# Side-chain changes in an antibody Fv against a fructose phosphotransferase

The target was bacterial protein-N(pi)-phosphohistidine--D-fructose phosphotransferase, possibly a single domain of it.

Target sequence: MKIIAITACPTGIAHTYMAAECLERAGAQLGHQVKVETQGAMGVENRLTEDDIAGADALILAADIPVTGRERFDGVPRILEVPVQQAIRNPAEIFGRLP

Starting Fv, with heavy (HC) and light (LC) chains each numbered sequentially: VH: QVQLVQSGAEVKKPGASVKVSCKAFGYTFTDYPIHWVRQAPGQGLEWVGWIGMLSGIIIYAQKFQGRVTMTRDTSISTAYMELSRLRSDDTAVYYCARLFRKGDYTYFDVWGQGTMVTVSS VL: DIQMTQSPSSVSASVGDRVTIACRASQDINIYLNWYQQRPGKAPQLLIYAASNLQSGVPSRFSGSGSGTDFTLTINSLQPEDFATYYCQQVVSATVTFGGGTKLEIK

Computed backbone of the complex, before any changes:
């Protein structure tokens, strides 16, 4: 599947990047194409393009705070909202909720 | 209450273009994407694409890429679909539909009444 | 694209009958399948979302089941207003696809 994600954590920069790495690694091991935008203290990184969003089968929203530009994803077939900590501790379970 | 009202039937010649409108009532237009679906006479449903009303993000079905343009005017709560270089096999009823999201499930909960487009020489 | 195959393409039944319509996906779509009813001359209407959840206002004689690739729509005690064409729709991928439809005719 083509999967996009956002990670955002209010308490630490490390959790935002750790969640992004965990999602990318777990998704790739399961055969998914994964791109993760981070919205942390350093601002938005690895920004999802319109092409990334328009072609996405699902969004994983691993954010403990409101994300910037959430309206971009209104048309994505599936949006999974999960705690940042779940994306770090058990990302495979998140992908298991997808077909 | 919640309603999508489409423009009237159109008769076109091959090679022309058609622009169908879809006006929303009874809800916040920018909260929901609009999908377009067509149905040739006696045939099934064929997806054309969708447009995000707030974001303006669009996807077209590959079959229509290069011939279809989707736009919207948020000031009058109206979505548009334009199909160019019409051929006889574009004769169909064209529907707009609102994408609704309930949890992680999506579906078309409200449909317009349909717009018949007839392409004949 | 995910291909959706409906069977039968048409079925004739009497009022009061139990009717079952099948939909098969070309790949695993989990439960992310919707059913629509289209009465003659009208726009489609949502009946069931997520394989088995009835939309508000849909009579309880309608039910849906299945997961993965094989899905069914069942109408218990068929009524005259159920004369329509029924479509399944997958909502897993960014490109939407519908089944070919099943026309239900009342004998």

All structures and binding effects described here were predicted by computation, not measured.

## Step 1: LC Tyr32His/Val91Ala/Val96Trp

LC Tyr32His/Val91Ala/Val96Trp improved predicted binding and became the reference. In CDR-L3, Trp96 packed against target Pro77, whereas valine had made no steady contact, and Ala91 stayed at the fringe. His32 in CDR-L1 kept the tyrosine's hydrogen bond and packing with target Arg78 but lost target Pro99. HC Arg101 also gained a hydrogen bond to the target Pro77 backbone. Aromatic rings pair well with proline, so tryptophan plausibly helped, though its effect was not isolated.

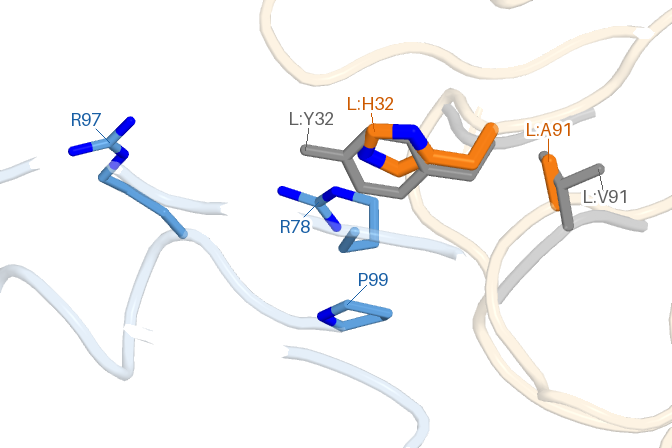
LC Tyr32His/Val91Ala near target Arg78, Arg97 and Pro99, with old side chains gray, new ones orange and target residues blue. In every panel, a dashed line is a polar contact in that particular model; some don't hold up in repeat predictions, and the text doesn't count them.

## Step 2: HC Pro33Asn/Leu99Asn/Asp104Phe

With HC Pro33Asn/Leu99Asn/Asp104Phe, the modelled interaction got much weaker, and the Fv could not be placed reliably. In the reference, Pro33 in CDR-H1 rested on target Asp74. In CDR-H3, Leu99 lay against target Gly75, and Asp104 made a salt bridge and a backbone hydrogen bond with target Arg78. Disturbing any of these could have been responsible.

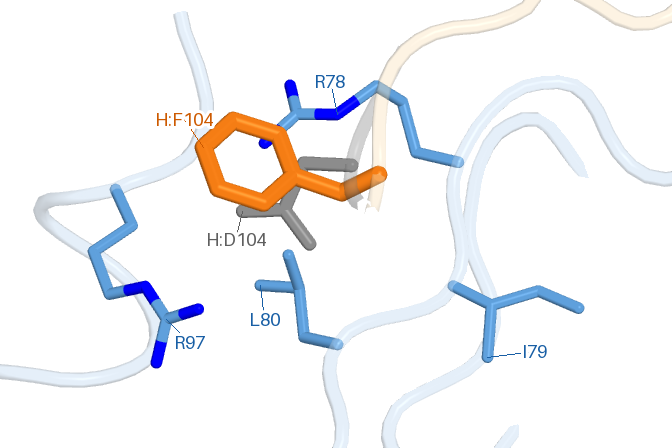
HC Asp104Phe overlaid on the reference pose, near target Arg78, Ile79 and Leu80.

## Step 3: HC Ser55Trp/Arg101Val and LC His32Glu

HC Ser55Trp/Arg101Val with LC His32Glu was predicted to be severely damaging, leaving no dependable binding geometry. Arg101 in CDR-H3 had hydrogen-bonded to the backbone of target Asp74, Val76 and Pro77, which a valine side chain cannot do. The other mutations altered the partners of target Glu71 and Arg78, so the blame could not be divided.

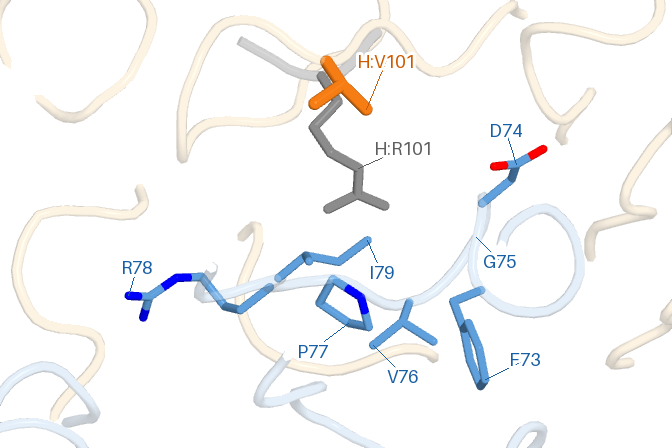
HC Arg101Val superimposed on the reference pose, beside target Phe73 through Ile79.

## Step 4: LC Trp96Tyr

LC Trp96Tyr alone sharply reduced predicted binding. Tryptophan had packed against target Pro77, and with tyrosine the complex was too uncertain to interpret. Being aromatic was apparently not enough, and the size or shape of the indole probably mattered.

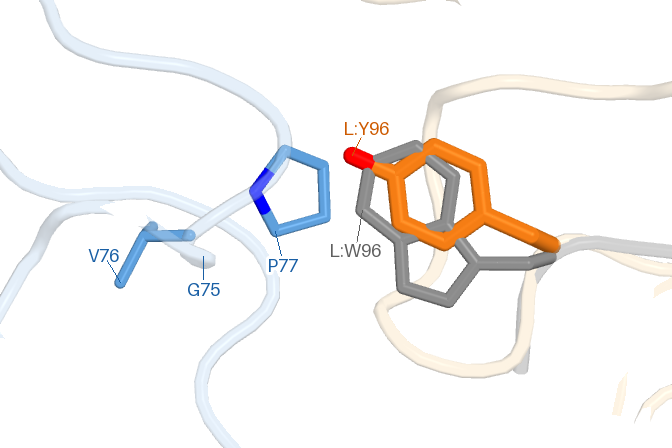
LC Trp96Tyr beside target Gly75, Val76 and Pro77.

## Step 5: HC Arg101Gln/Thr106Leu and LC Ala94His

Combining HC Arg101Gln/Thr106Leu with LC Ala94His was predicted to destabilize the complex greatly, and no convincing arrangement emerged. Arg101 and Thr106 had both hydrogen-bonded to target backbone, sharing Pro77. Glutamine is shorter than arginine and neutral, while leucine lacks threonine's hydroxyl. Histidine also added bulk where Ala94 had met target Gly55 and Asp57. Each change may have contributed.

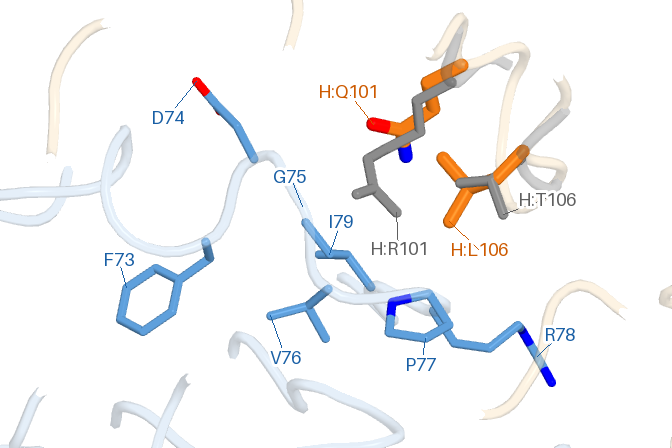
HC Arg101Gln/Thr106Leu placed on the reference pose, along target Phe73 through Ile79.

## Step 6: HC Ile57Thr/Ile59Lys and LC His32Tyr

The variant carrying HC Ile57Thr/Ile59Lys and LC His32Tyr was predicted to bind more weakly. In CDR-H2, Ile57 had packed against target Glu50 and Arg72, while threonine only grazed target Ile53 and Arg72. Lys59 still met target Ala54, and Tyr32 preserved the contacts with target Arg78. Lost packing at HC 57 was therefore the most visible candidate for the cause.

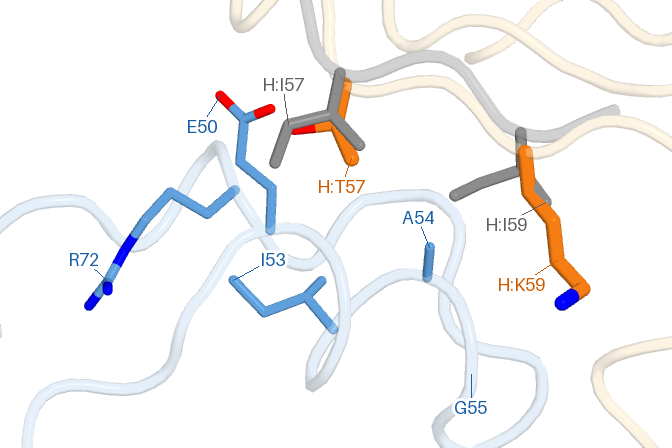
HC Ile57Thr/Ile59Lys with target Glu50, Ile53, Ala54 and Arg72.

## Step 7: LC Ser93Tyr

LC Ser93Tyr left predicted binding essentially unchanged and was not kept. This CDR-L3 serine had only brushed target Asp57 and Pro77. Tyrosine reached target Met1, and LC Asp28 gained packing against target Pro99, but these contacts with the chain ends seemed to add little.

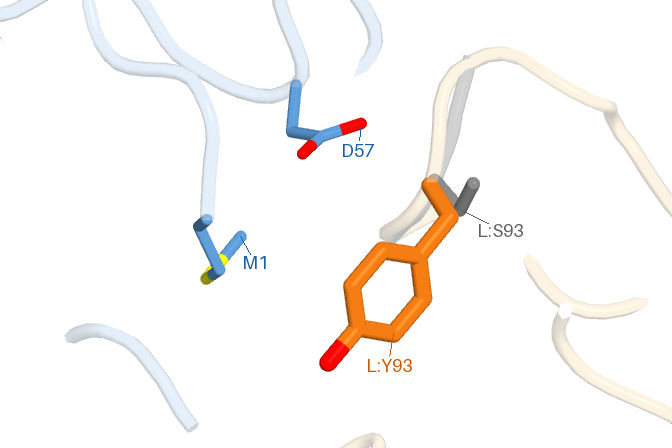
LC Ser93Tyr near target Met1 and Asp57.

## Step 8: HC Ser55Thr

HC Ser55Thr weakened the modelled interaction. Threonine kept serine's packing against target Glu71 and added target Arg72, so the contacts did not explain the decline. A branched side chain may have fitted this part of CDR-H2 less comfortably.

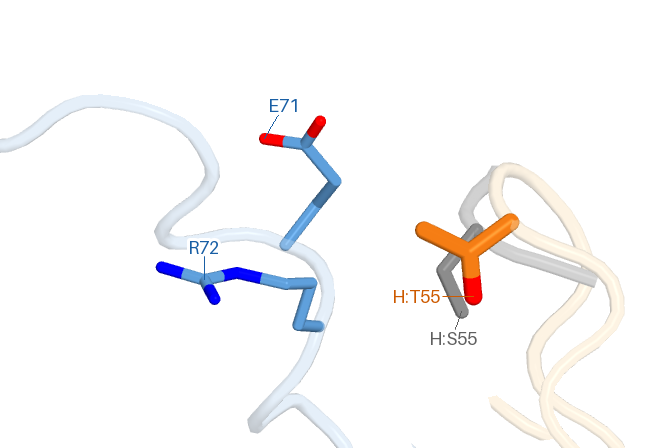
HC Ser55Thr beside target Glu71 and Arg72.

## Step 9: HC Asp104Lys

Predicted binding fell steeply with HC Asp104Lys, and the Fv had no well-defined position. Aspartate had paired with target Arg78, so lysine could have introduced repulsion, although this result did not separate charge from side-chain length.

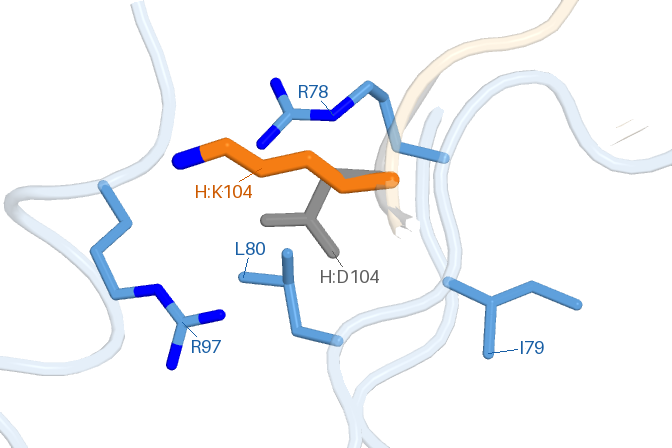
HC Asp104Lys overlaid on the reference pose, near target Arg78, Leu80 and Arg97.

## Step 10: HC Ser55Asp/Ile59Glu and LC Asp28Lys

HC Ser55Asp/Ile59Glu plus LC Asp28Lys was predicted to be highly damaging. The Fv adopted a different pose, with Asp55 hydrogen-bonded to the target Val44 backbone and neither Glu59 nor Lys28 in steady contact. The new carboxylates may have been repelled by target Glu71 and Glu50 at the original site.

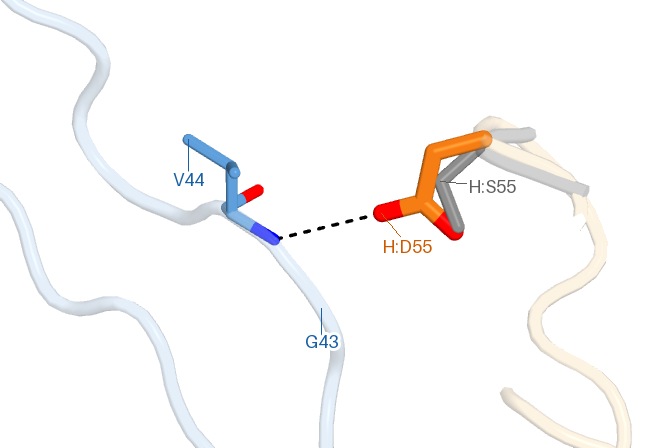
HC Ser55Asp near target Gly43 and Val44, with the previous binder laid onto the new pose.

## Step 11: HC Arg101Glu and LC His32Phe/Ala94Arg

HC Arg101Glu with LC His32Phe/Ala94Arg made the modelled interaction far weaker and yielded no trustworthy structure. Glutamate could not donate arginine's hydrogen bonds to the target backbone, and phenylalanine could not reproduce histidine's bond to target Arg78. Arg94 may also have crowded target Gly55.

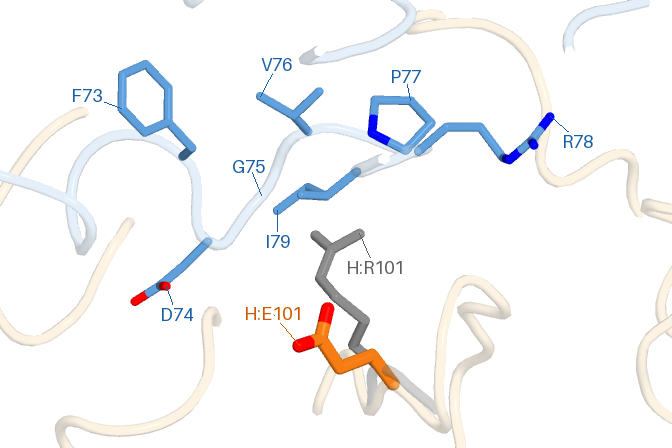
HC Arg101Glu superimposed on the reference pose, beside target Phe73 through Ile79.

## Step 12: HC Ser55Val/Ile57Thr and LC His32Phe

Much weaker binding was predicted for HC Ser55Val/Ile57Thr with LC His32Phe, and the binding mode was unresolved. Likely liabilities included branching beside target Glu71, less packing against target Glu50 and Arg72, and no hydrogen bond from LC 32 to target Arg78.

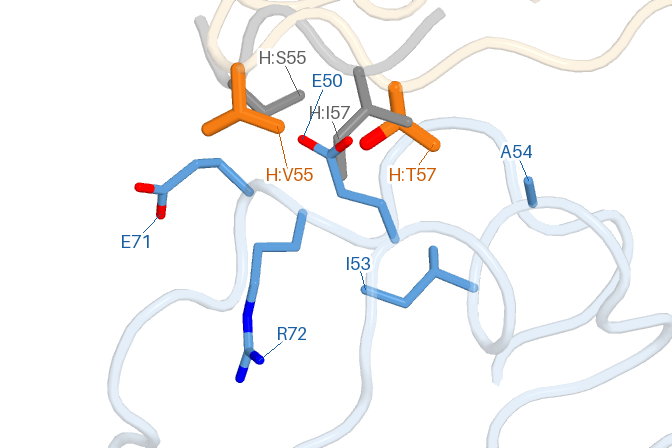
HC Ser55Val/Ile57Thr with target Glu50, Ile53, Glu71 and Arg72.

## Step 13: HC Asp104Glu

HC Asp104Glu was predicted to destabilize the complex severely, with no reliable placement of the Fv. Glutamate retained the charge that had paired with target Arg78 and added just one methylene. Together with the lysine result, this suggested that aspartate's short geometry mattered, perhaps in shaping CDR-H3.

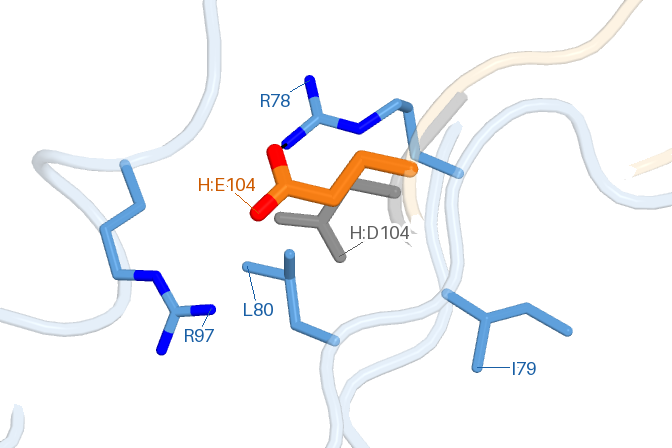
HC Asp104Glu near target Arg78, Ile79, Leu80 and Arg97.

## Step 14: HC Leu99Gln

HC Leu99Gln strengthened the modelled interaction and was carried into the reference. Glutamine preserved the packing against target Gly75 and added a hydrogen bond to the target Asp74 backbone. An amide probably suited this exposed loop better than a hydrocarbon did. Meanwhile, HC Thr106 traded its hydrogen bond to target Pro77 for packing. HC Asp104 lost its salt bridge to target Arg78, implying that the bridge itself was dispensable.

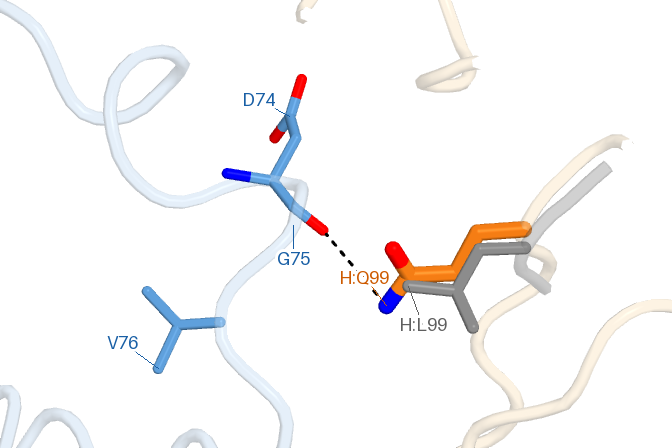
HC Leu99Gln beside target Asp74, Gly75 and Val76.

## Step 15: HC Arg101Tyr

HC Arg101Tyr greatly reduced predicted binding and left the pose uncertain. Arginine had bonded to the backbone of target Asp74, Val76 and Pro77 and packed against target Ile79. This single mutation isolated its importance, probably because one hydroxyl could not replace the several donors of a guanidinium group.

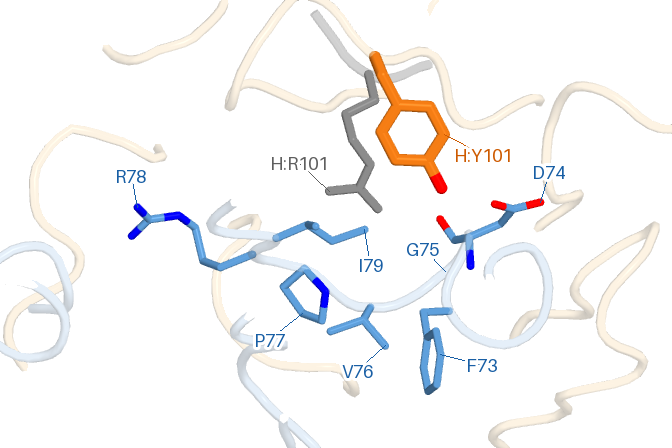
HC Arg101Tyr placed on the reference pose, along target Phe73 through Ile79.

## Step 16: LC Ser93Lys

With LC Ser93Lys, the Fv was predicted to bind more weakly. Where serine had hardly engaged the target, lysine formed a salt bridge with target Asp57 and a hydrogen bond to the target Gly55 backbone. These gains did not account for the outcome. Desolvating and ordering the lysine may have cost more than they returned.

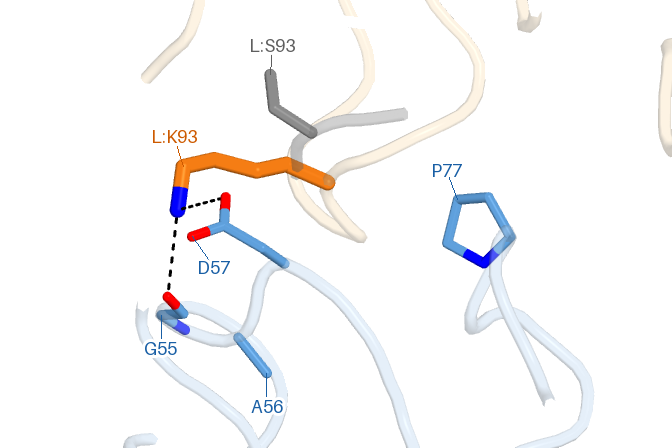
LC Ser93Lys with target Gly55, Ala56, Asp57 and Pro77.

## Step 17: HC Gln99Tyr

HC Gln99Tyr was predicted to be very damaging, and no credible complex was obtained. Both leucine and glutamine had fitted against target Gly75, so the rigid ring was probably too large for that space.

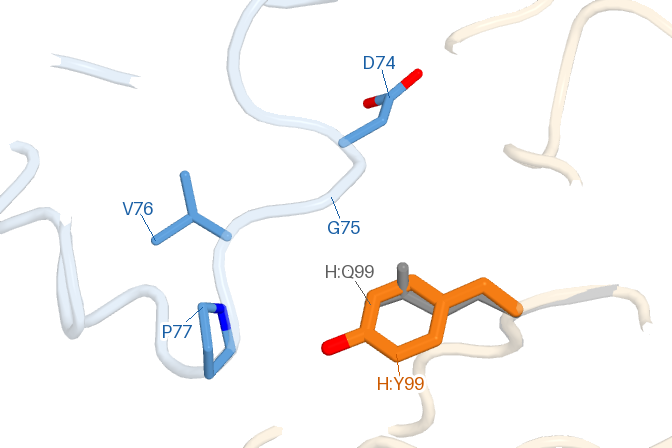
HC Gln99Tyr beside target Asp74 through Pro77.

## Step 18: HC Leu54Lys

HC Leu54Lys was predicted to stabilize the complex and joined the reference. Like leucine, this CDR-H2 lysine packed against target Glu71. Its positive charge plausibly complemented the glutamate, although no salt bridge appeared. Elsewhere, LC His32 gained a hydrogen bond to the target Pro99 backbone, and HC Arg101 lost its packing against target Ile79.

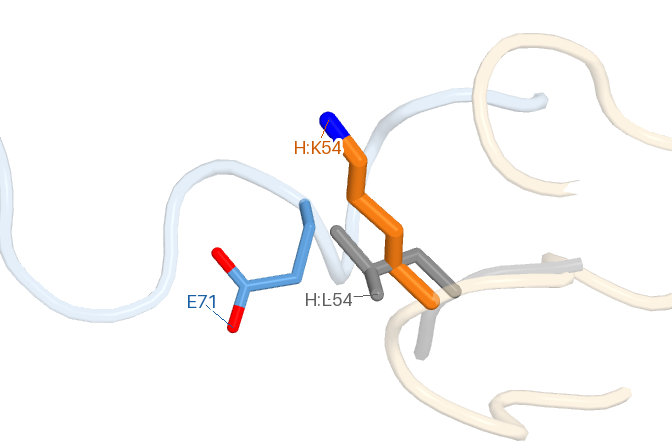
HC Leu54Lys next to target Glu71.

## The best design: HC Leu54Lys/Leu99Gln and LC Tyr32His/Val91Ala/Val96Trp

The best design combined steps 1, 14 and 18. It had a confidently modelled interface and was predicted to bind far more tightly than the starting Fv.

Final sequence: VH: QVQLVQSGAEVKKPGASVKVSCKAFGYTFTDYPIHWVRQAPGQGLEWVGWIGMKSGIIIYAQKFQGRVTMTRDTSISTAYMELSRLRSDDTAVYYCARQFRKGDYTYFDVWGQGTMVTVSS VL: DIQMTQSPSSVSASVGDRVTIACRASQDINIHLNWYQQRPGKAPQLLIYAASNLQSGVPSRFSGSGSGTDFTLTINSLQPEDFATYYCQQAVSATWTFGGGTKLEIK

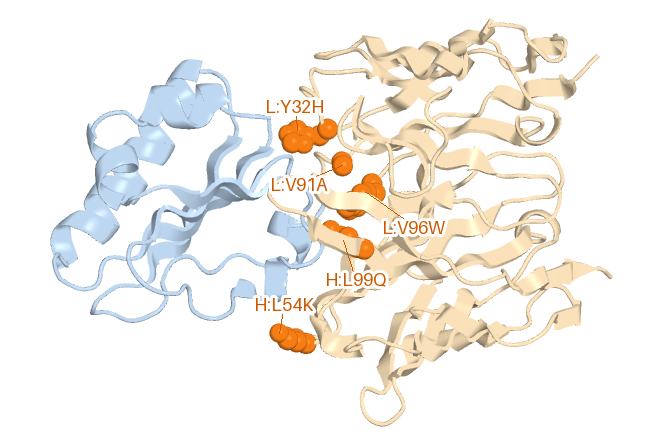
The whole final complex, with the target pale blue, the binder pale orange and side chains that differ from the start as orange spheres.

## What the predictions favored

The predictions favored a close fit to the target loop from Asp74 to Pro77. In the final model, HC Arg101 hydrogen-bonded to the backbone of three of its residues, while LC Trp96 packed against target Pro77 and bonded to the target Gly75 backbone. Glutamine did best at HC 99, although only its packing persisted in that model. Tyrosine was strongly disfavored at all three positions.

Around this core, the preferred residues were lysine at HC 54 and a small serine at HC 55, both beside target Glu71. Aspartate was favored at HC 104 even without a lasting salt bridge. Hydrophobic isoleucines at HC 57 and 59 and a hydrogen-bonding ring at LC 32, facing target Arg78, also seemed useful, but were varied only in combinations.

The models argued against adding acids to CDR-H2, branching at HC 55 and lengthening HC 104. They also gave no reason to enlarge LC Ser93, where extra contacts left predicted binding unchanged or reduced.